Q: What is the target, and where does the binder sit?

A: It is a cytochrome c5 family protein from Accumulibacter sp., possibly just one domain. The helical minibinder lies against several of its helices and a loop near its C-terminus. Every structure and change in binding here is computed, not measured.

Q: Here is the target: MKKANLARHRSRLPLAALLLGLFPLVSHAADRSGKEVVDTVCIACHGPGKDGAPKIGDIDAWKPRLQNGVAPLVNSAIGGHKGMPARGGMASLSDAEIRAAVNCMVGQTAGAAVKQH

And the starting binder: SKEMIEFLLEKGVQIFVRVLKKHDLKDPKVSKALRKLGKMFNEIESAEEPEELAKEFKKYLKELEKEFLPNQ

Predicted starting complex, target first:
Amino acid sequence: MKKANLARHRSRLPLAALLLGLFPLVSHAADRSGKEVVDTVCIACHGPGKDGAPKIGDIDAWKPRLQNGVAPLVNSAIGGHKGMPARGGMASLSDAEIRAAVNCMVGQTAGAAVKQH
Amino acid sequence: SKEMIEFLLEKGVQIFVRVLKKHDLKDPKVSKALRKLGKMFNEIESAEEPEELAKEFKKYLKELEKEFLPNQ
Repeated sequence: MKKANLARHRSRLPLAALLLGLFPLVSHAADRSGKEVVDTVCIACHGPGKDGAPKIGDIDAWKPRLQNGVAPLVNSAIGGHKGMPARGGMASLSDAEIRAAVNCMVGQTAGAAVKQH
Repeated sequence: SKEMIEFLLEKGVQIFVRVLKKHDLKDPKVSKALRKLGKMFNEIESAEEPEELAKEFKKYLKELEKEFLPNQ
């Protein structure tokens, strides 16, 4: 049994692991804006309306989905469902980035709603 | 200041949804108000320095609540 080797590693690994564990703070220094996430990830499906995705700007497609507010849409985007992969297919997106992206798509749809009336 | 901007944008969406649920988009008064909300929203998202736009947006959201969502 090599118990002596294990004891020497413990005094260094916890400190290094703690510093490496705090490194995610650097990767979260700037959540991407909702617009940036929409333009780089979400637009691929929500631009053309792929697989039944509501098109950005199509208020008639968005209105029934907004019946219970924005939060259910955010939760559905985080977890995914048939036709929409979890986090829009980019696992590195934070929950805050997904919330901002959903808000952006709804806000852009608000701006487009007037042209139909 | 990013957190404040995202908070205001989220409030704008909440107000949009509330107005959408309580009012008819065929009413030109409603559609004009929502168009302005959406234009200001998009201007803030595109701005390099959105703070002055955000102040104007905050004032506009209060006007929308008074006109379309009284006593909510």

The first round mutates the binder with Phe16→Tyr + Glu45→Arg. Phe16, in helix 1, rests on target Ile59, Val106 and Ala110; Glu45, in helix 2, on target Lys35 and Cys104. Could this cost some grip?

A: Yes, the predicted grip loosens. The pose shifts: Tyr16 hydrogen-bonds to the target's Ala110 backbone but leaves Ile59 and Val106, while Arg45 bonds to its Asn103 backbone and leaves Lys35. Lost hydrophobic packing or charge repulsion could be responsible.

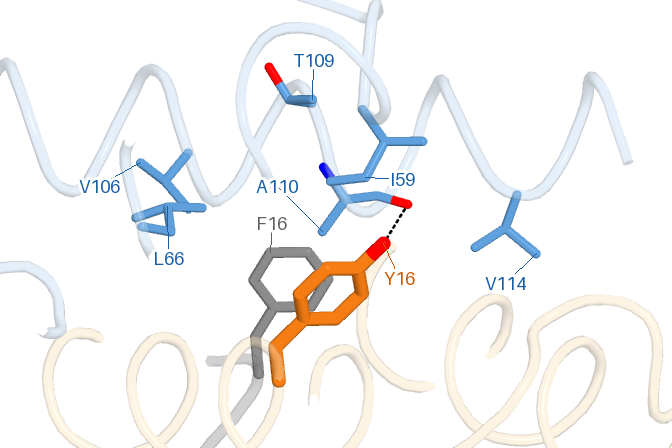
Phe16→Tyr near target Ile59, Val106 and Ala110, with the old side chain gray, the new orange and target residues blue. Only one of the repeated predictions is pictured each time, with dashes for its possible hydrogen bonds; the text goes by what most predictions agree on, which may be fewer bonds.

Q: Leu34, in helix 2, grazes target Ala110 and Val114. Up, down or flat for Leu34→Tyr?

A: Flat, as predicted binding goes. Tyr34 leans on Val114, apparently adding little. The starting design remains the current lead.

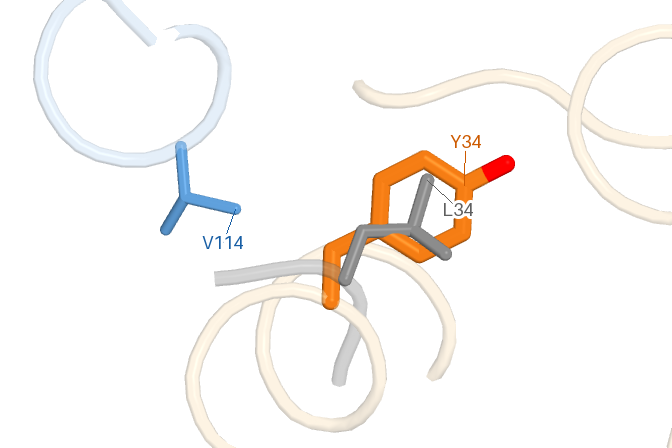
Leu34→Tyr beside target Val114.

Q: Glu10, in helix 1, touches target Asn103; Arg35, in helix 2, touches target Val114. Would you expect Glu10→Arg + Arg35→Met to loosen the hold?

A: Yes, it loosens in the prediction. Arg10 sits near the target's positive Arg99, and Met35 finds no lasting partner. Repulsion is plausible, though either mutation could contribute.

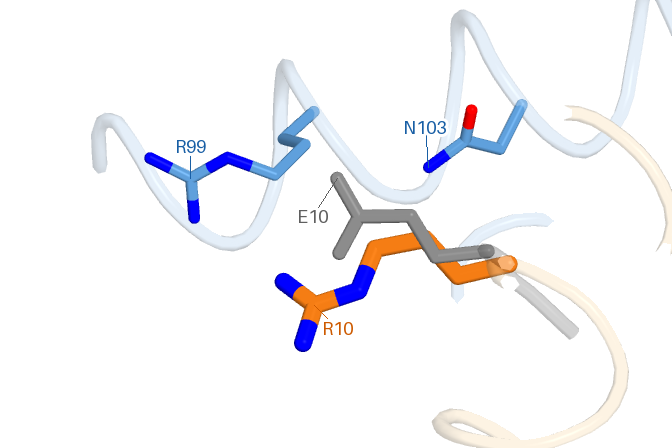
Glu10→Arg near target Arg99 and Asn103.

Q: Val13, in helix 1, nestles against target Asn103 and Val106; Ser31, in helix 2, brushes target Val114 and His117. Does Val13→Met + Ser31→Gly improve on the current lead?

A: No, predicted binding declines, and the binder's placement becomes uncertain. Methionine may crowd the site, or glycine may weaken the helix.

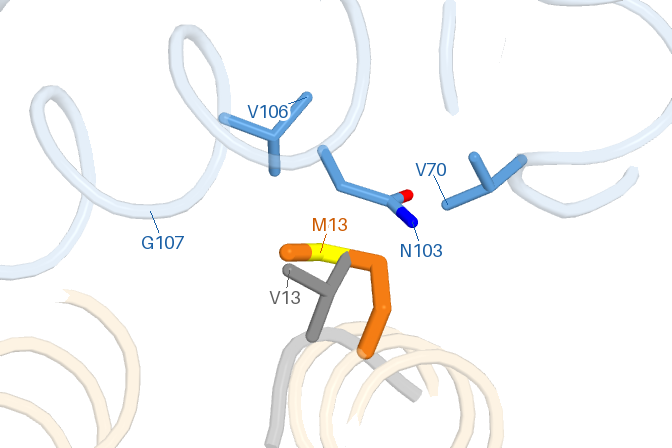
Val13→Met near target Asn103 and Val106.

Q: Leu20, in helix 1, contacts target Ile59 and Lys63, while Leu34 skims the target's C-terminal loop. How does Leu20→Met + Leu34→Asp affect the favourability of binding?

A: It is predicted to go up, making this the current lead. Met20 lies against target Lys63 and Leu66; Asp34 lightly touches target Ala110, Gly111 and Ala113. Flexible methionine may fit better, but the credit cannot be divided.

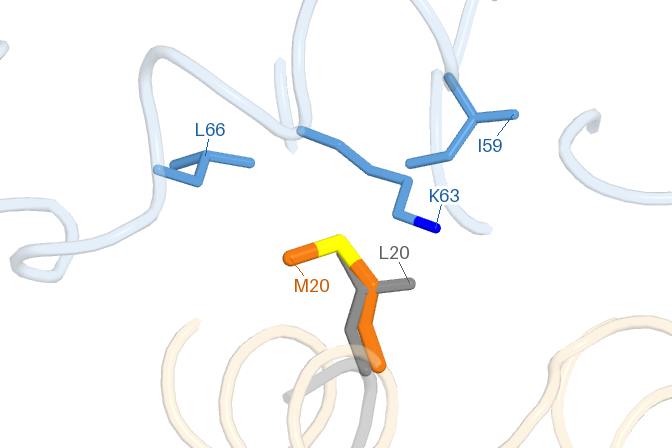
Leu20→Met among target Ile59, Lys63 and Leu66.

Q: Glu45 now touches target Lys35 and hydrogen-bonds to target Gln108. Glu45→Ile: good idea or bad for binding?

A: Bad; predicted binding drops sharply, with no reliable pose. A branched, oily side chain may suit this polar patch poorly.

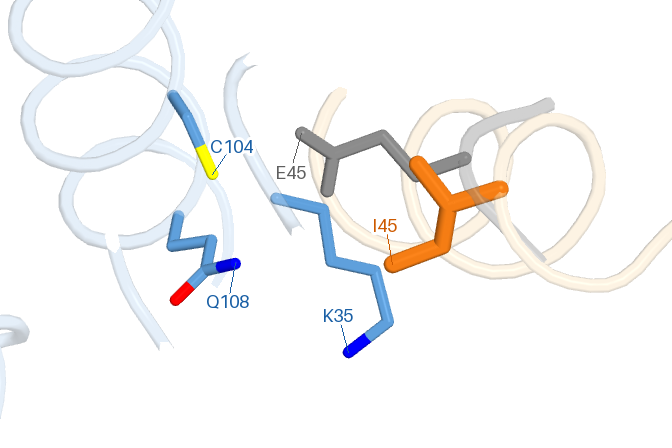
Glu45→Ile laid onto the earlier design's pose, near target Lys35 and Gln108.

Q: Ser31 now meets target Val114, and Phe41, in helix 2, covers target Cys104 and Gly107. Could Ser31→Ile + Phe41→Leu cost grip?

A: Yes, the modelled grip loosens greatly, and no convincing arrangement emerges. Glycine leaves room for a flat ring that leucine may not replace, though Ile31 could also be responsible.

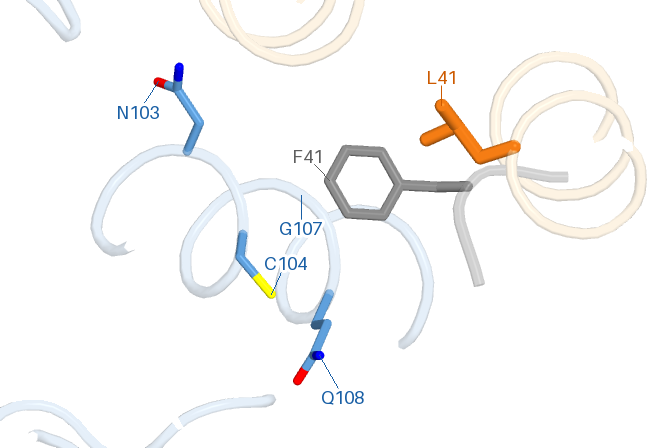
Phe41→Leu near target Cys104 and Gly107.

Q: Phe16 still rests on target Ile59, Val106 and Ala110; Arg35 only grazes target Val114. Up, down or flat for Phe16→Leu + Arg35→Tyr?

A: Far down in the prediction, without a trustworthy pose. Phe16 has more contact to lose, so its ring is the likelier loss, but neither mutation is isolated.

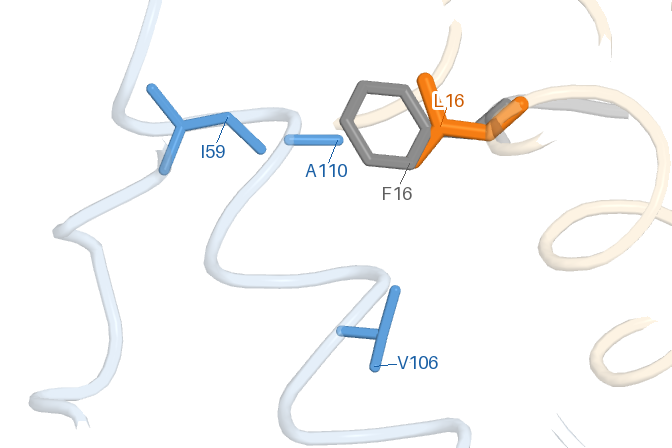
Phe16→Leu near target Ile59, Val106 and Ala110.

Q: Leu53, in helix 3, has no consistent target contact. Would you expect Leu53→Pro to loosen the hold?

A: Yes, the computed hold loosens. Pro53 makes no lasting contact either, so contacts do not explain it; proline may disturb the binder's fold.

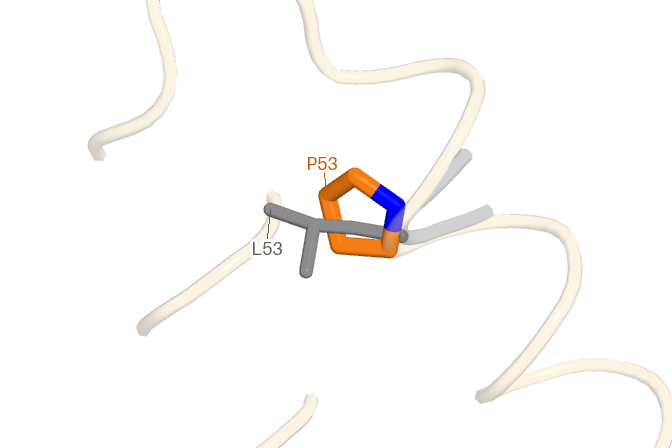
Leu53→Pro, with no target residue near enough to draw.

Q: Glu45 contacts target Lys35 and Gln108; its neighbour Ser46 has no regular partner there. Does Glu45→Pro + Ser46→Glu improve on the current lead?

A: Yes, predicted binding improves, and both mutations are kept. Pro45 only brushes target Lys35, while Glu46 lies against that lysine and forms a salt bridge. The charge pair probably helps, though proline's share is unknown.

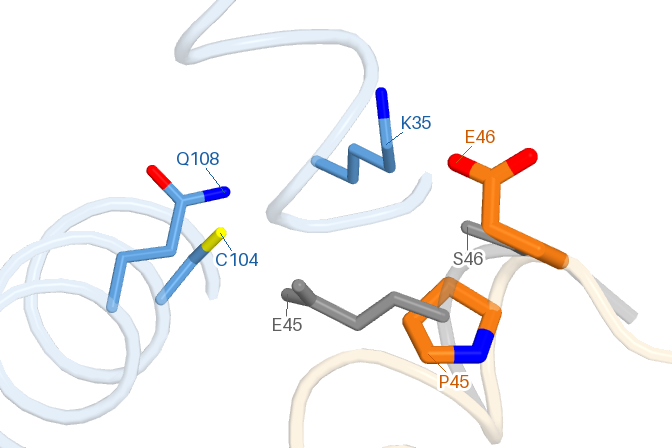
Glu45→Pro + Ser46→Glu near target Lys35 and Gln108.

Q: Glu6, in helix 1, hydrogen-bonds to the target's Gly34 backbone, and Phe16 occupies its hydrophobic patch. How does Glu6→Tyr + Phe16→Ile affect the favourability of binding?

A: It falls steeply in the prediction, leaving the pose unresolved. Losing the hydrogen bond, the ring or both could explain it.

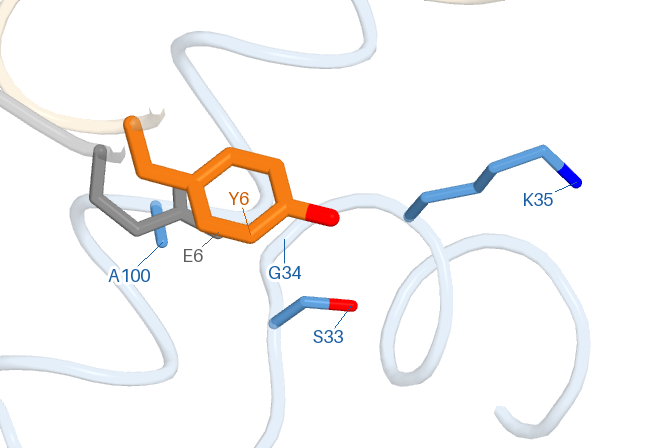
Glu6→Tyr laid onto the earlier design's pose, near target Gly34 and Lys35.

Q: Val13 sits against target Asn103 and Val106, and Arg35 against target Val114. Val13→Ile + Arg35→Leu: good idea or bad?

A: Bad; predicted binding plunges, with no dependable placement. Both larger residues at binder position 13 accompany losses, suggesting a tight space, but each comes with a second mutation.

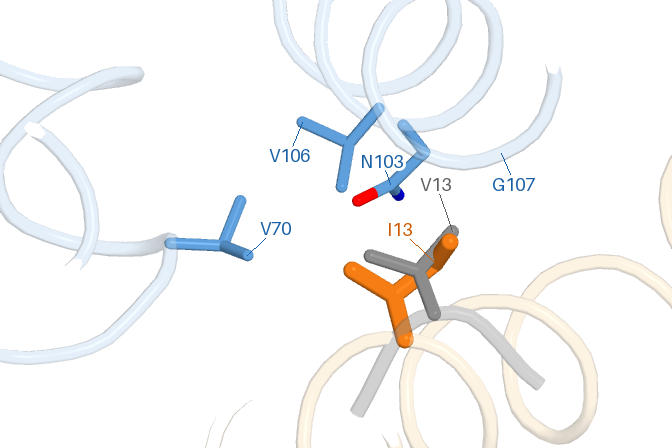
Val13→Ile near target Asn103 and Val106.

Q: Pro45 makes only glancing contact with target Lys35. Could Pro45→Ile cost grip?

A: Yes, much of the predicted grip goes, and the pose is uncertain. Isoleucine fares badly even with Glu46 present, suggesting a problem with its own shape or chemistry beyond the loss of an acid.

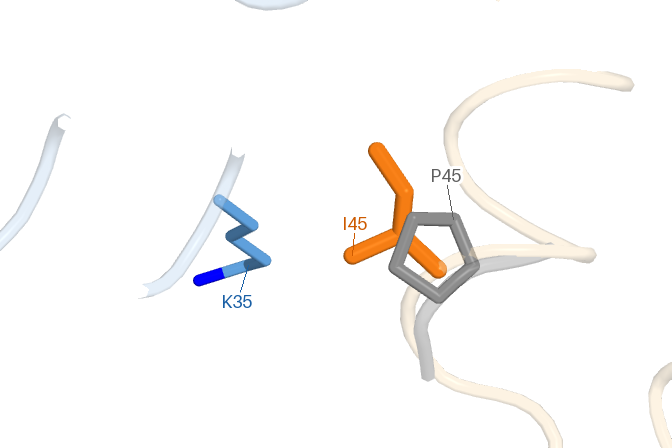
Pro45→Ile laid onto the earlier design's pose, beside target Lys35.

Q: Arg35 touches target Val114, and Asn42, in helix 2, skims target Gln108 and Gly111. Up, down or flat for Arg35→Trp + Asn42→Tyr?

A: Down, by prediction. Trp35 keeps the Val114 contact and Tyr42 leans on Gln108. Binder Glu6 and Phe41 gain contacts, but Phe16 loses target Val106, so the bulky rings may nudge the binder off its best fit.

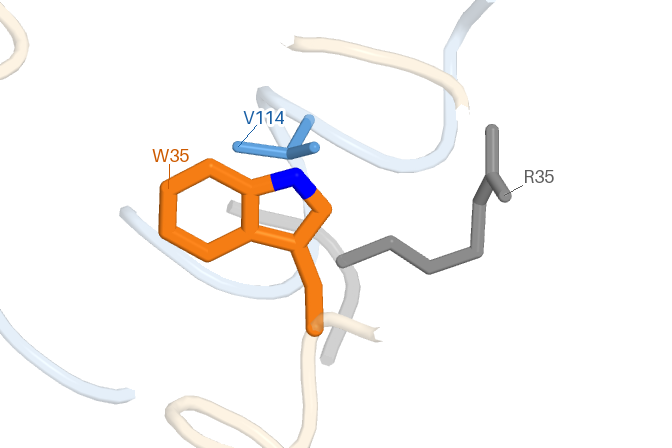
Arg35→Trp beside target Val114.

Q: Lys21, in helix 1, touches target Gln67 and hydrogen-bonds to its backbone. Would you expect Lys21→Leu to loosen the hold?

A: No, the predicted hold is about the same, and the current lead stands. Leu21 rests on target Lys63 and Gln67, and binder Asp34 gains hydrogen bonds to target Gly111, perhaps offsetting the lost bond.

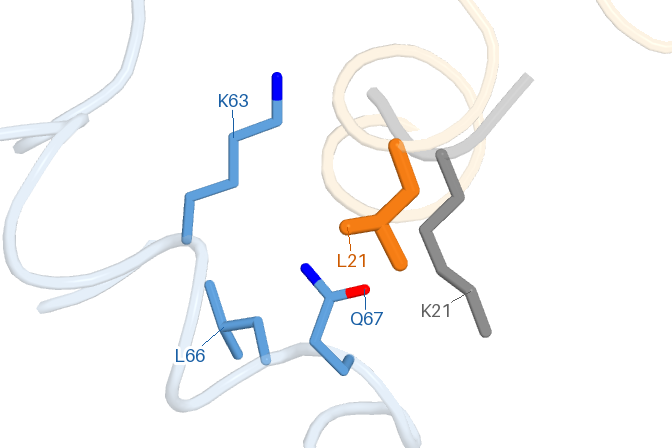
Lys21→Leu near target Lys63 and Gln67.

Q: Asn42 lightly contacts target Gln108 and Gly111. Does Asn42→Lys improve on the current lead?

A: Yes, predicted binding improves, and the mutation is kept. Lys42 hydrogen-bonds to the target's Gln108 backbone, at a helix end where a positive charge is plausibly welcome. Binder Met20, Leu25 and Asp34 also gain contacts, while Arg35 and Phe41 lose some.

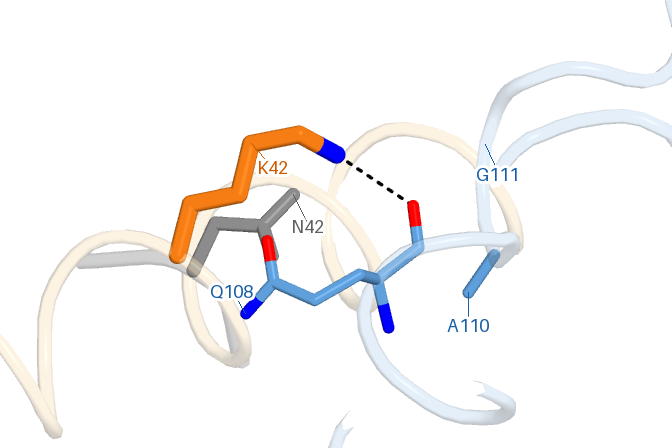
Asn42→Lys near target Gln108, Ala110 and Gly111.

Q: Which design is best overall?

A: The one carrying Leu20→Met + Leu34→Asp + Asn42→Lys + Glu45→Pro + Ser46→Glu. It is predicted to bind far better than the start, with a confidently modelled interface.

Its sequence: SKEMIEFLLEKGVQIFVRVMKKHDLKDPKVSKADRKLGKMFKEIPEAEEPEELAKEFKKYLKELEKEFLPNQ

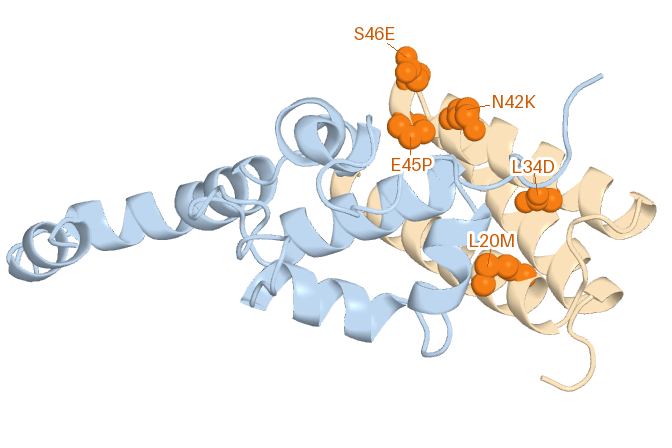
The final complex, target pale blue and binder pale orange, with side chains that differ from the start as orange spheres.

Q: What does this target want from a binder?

A: The predictions favour a hydrophobic centre: compact Val13 against target Asn103 and Val106, aromatic Phe16 on target Ile59, Val106 and Ala110, Val17 and flexible Met20 on target Leu66, and Phe41 over target Gly107.

Around it, they favour matched polar partners: Glu10 facing target Arg99, Glu46 facing target Lys35, and Glu6, Asp34 and Lys42 bonding to the target backbone at Gly34, Gly111 and Gln108. Binder position 21 accepts lysine or leucine.

They most clearly disfavour isoleucine at binder position 45 and proline at 53. On evidence from paired mutations only, they also argue against enlarging Val13, replacing Phe16, Phe41 or Arg35, and putting arginine opposite the target's positive residues.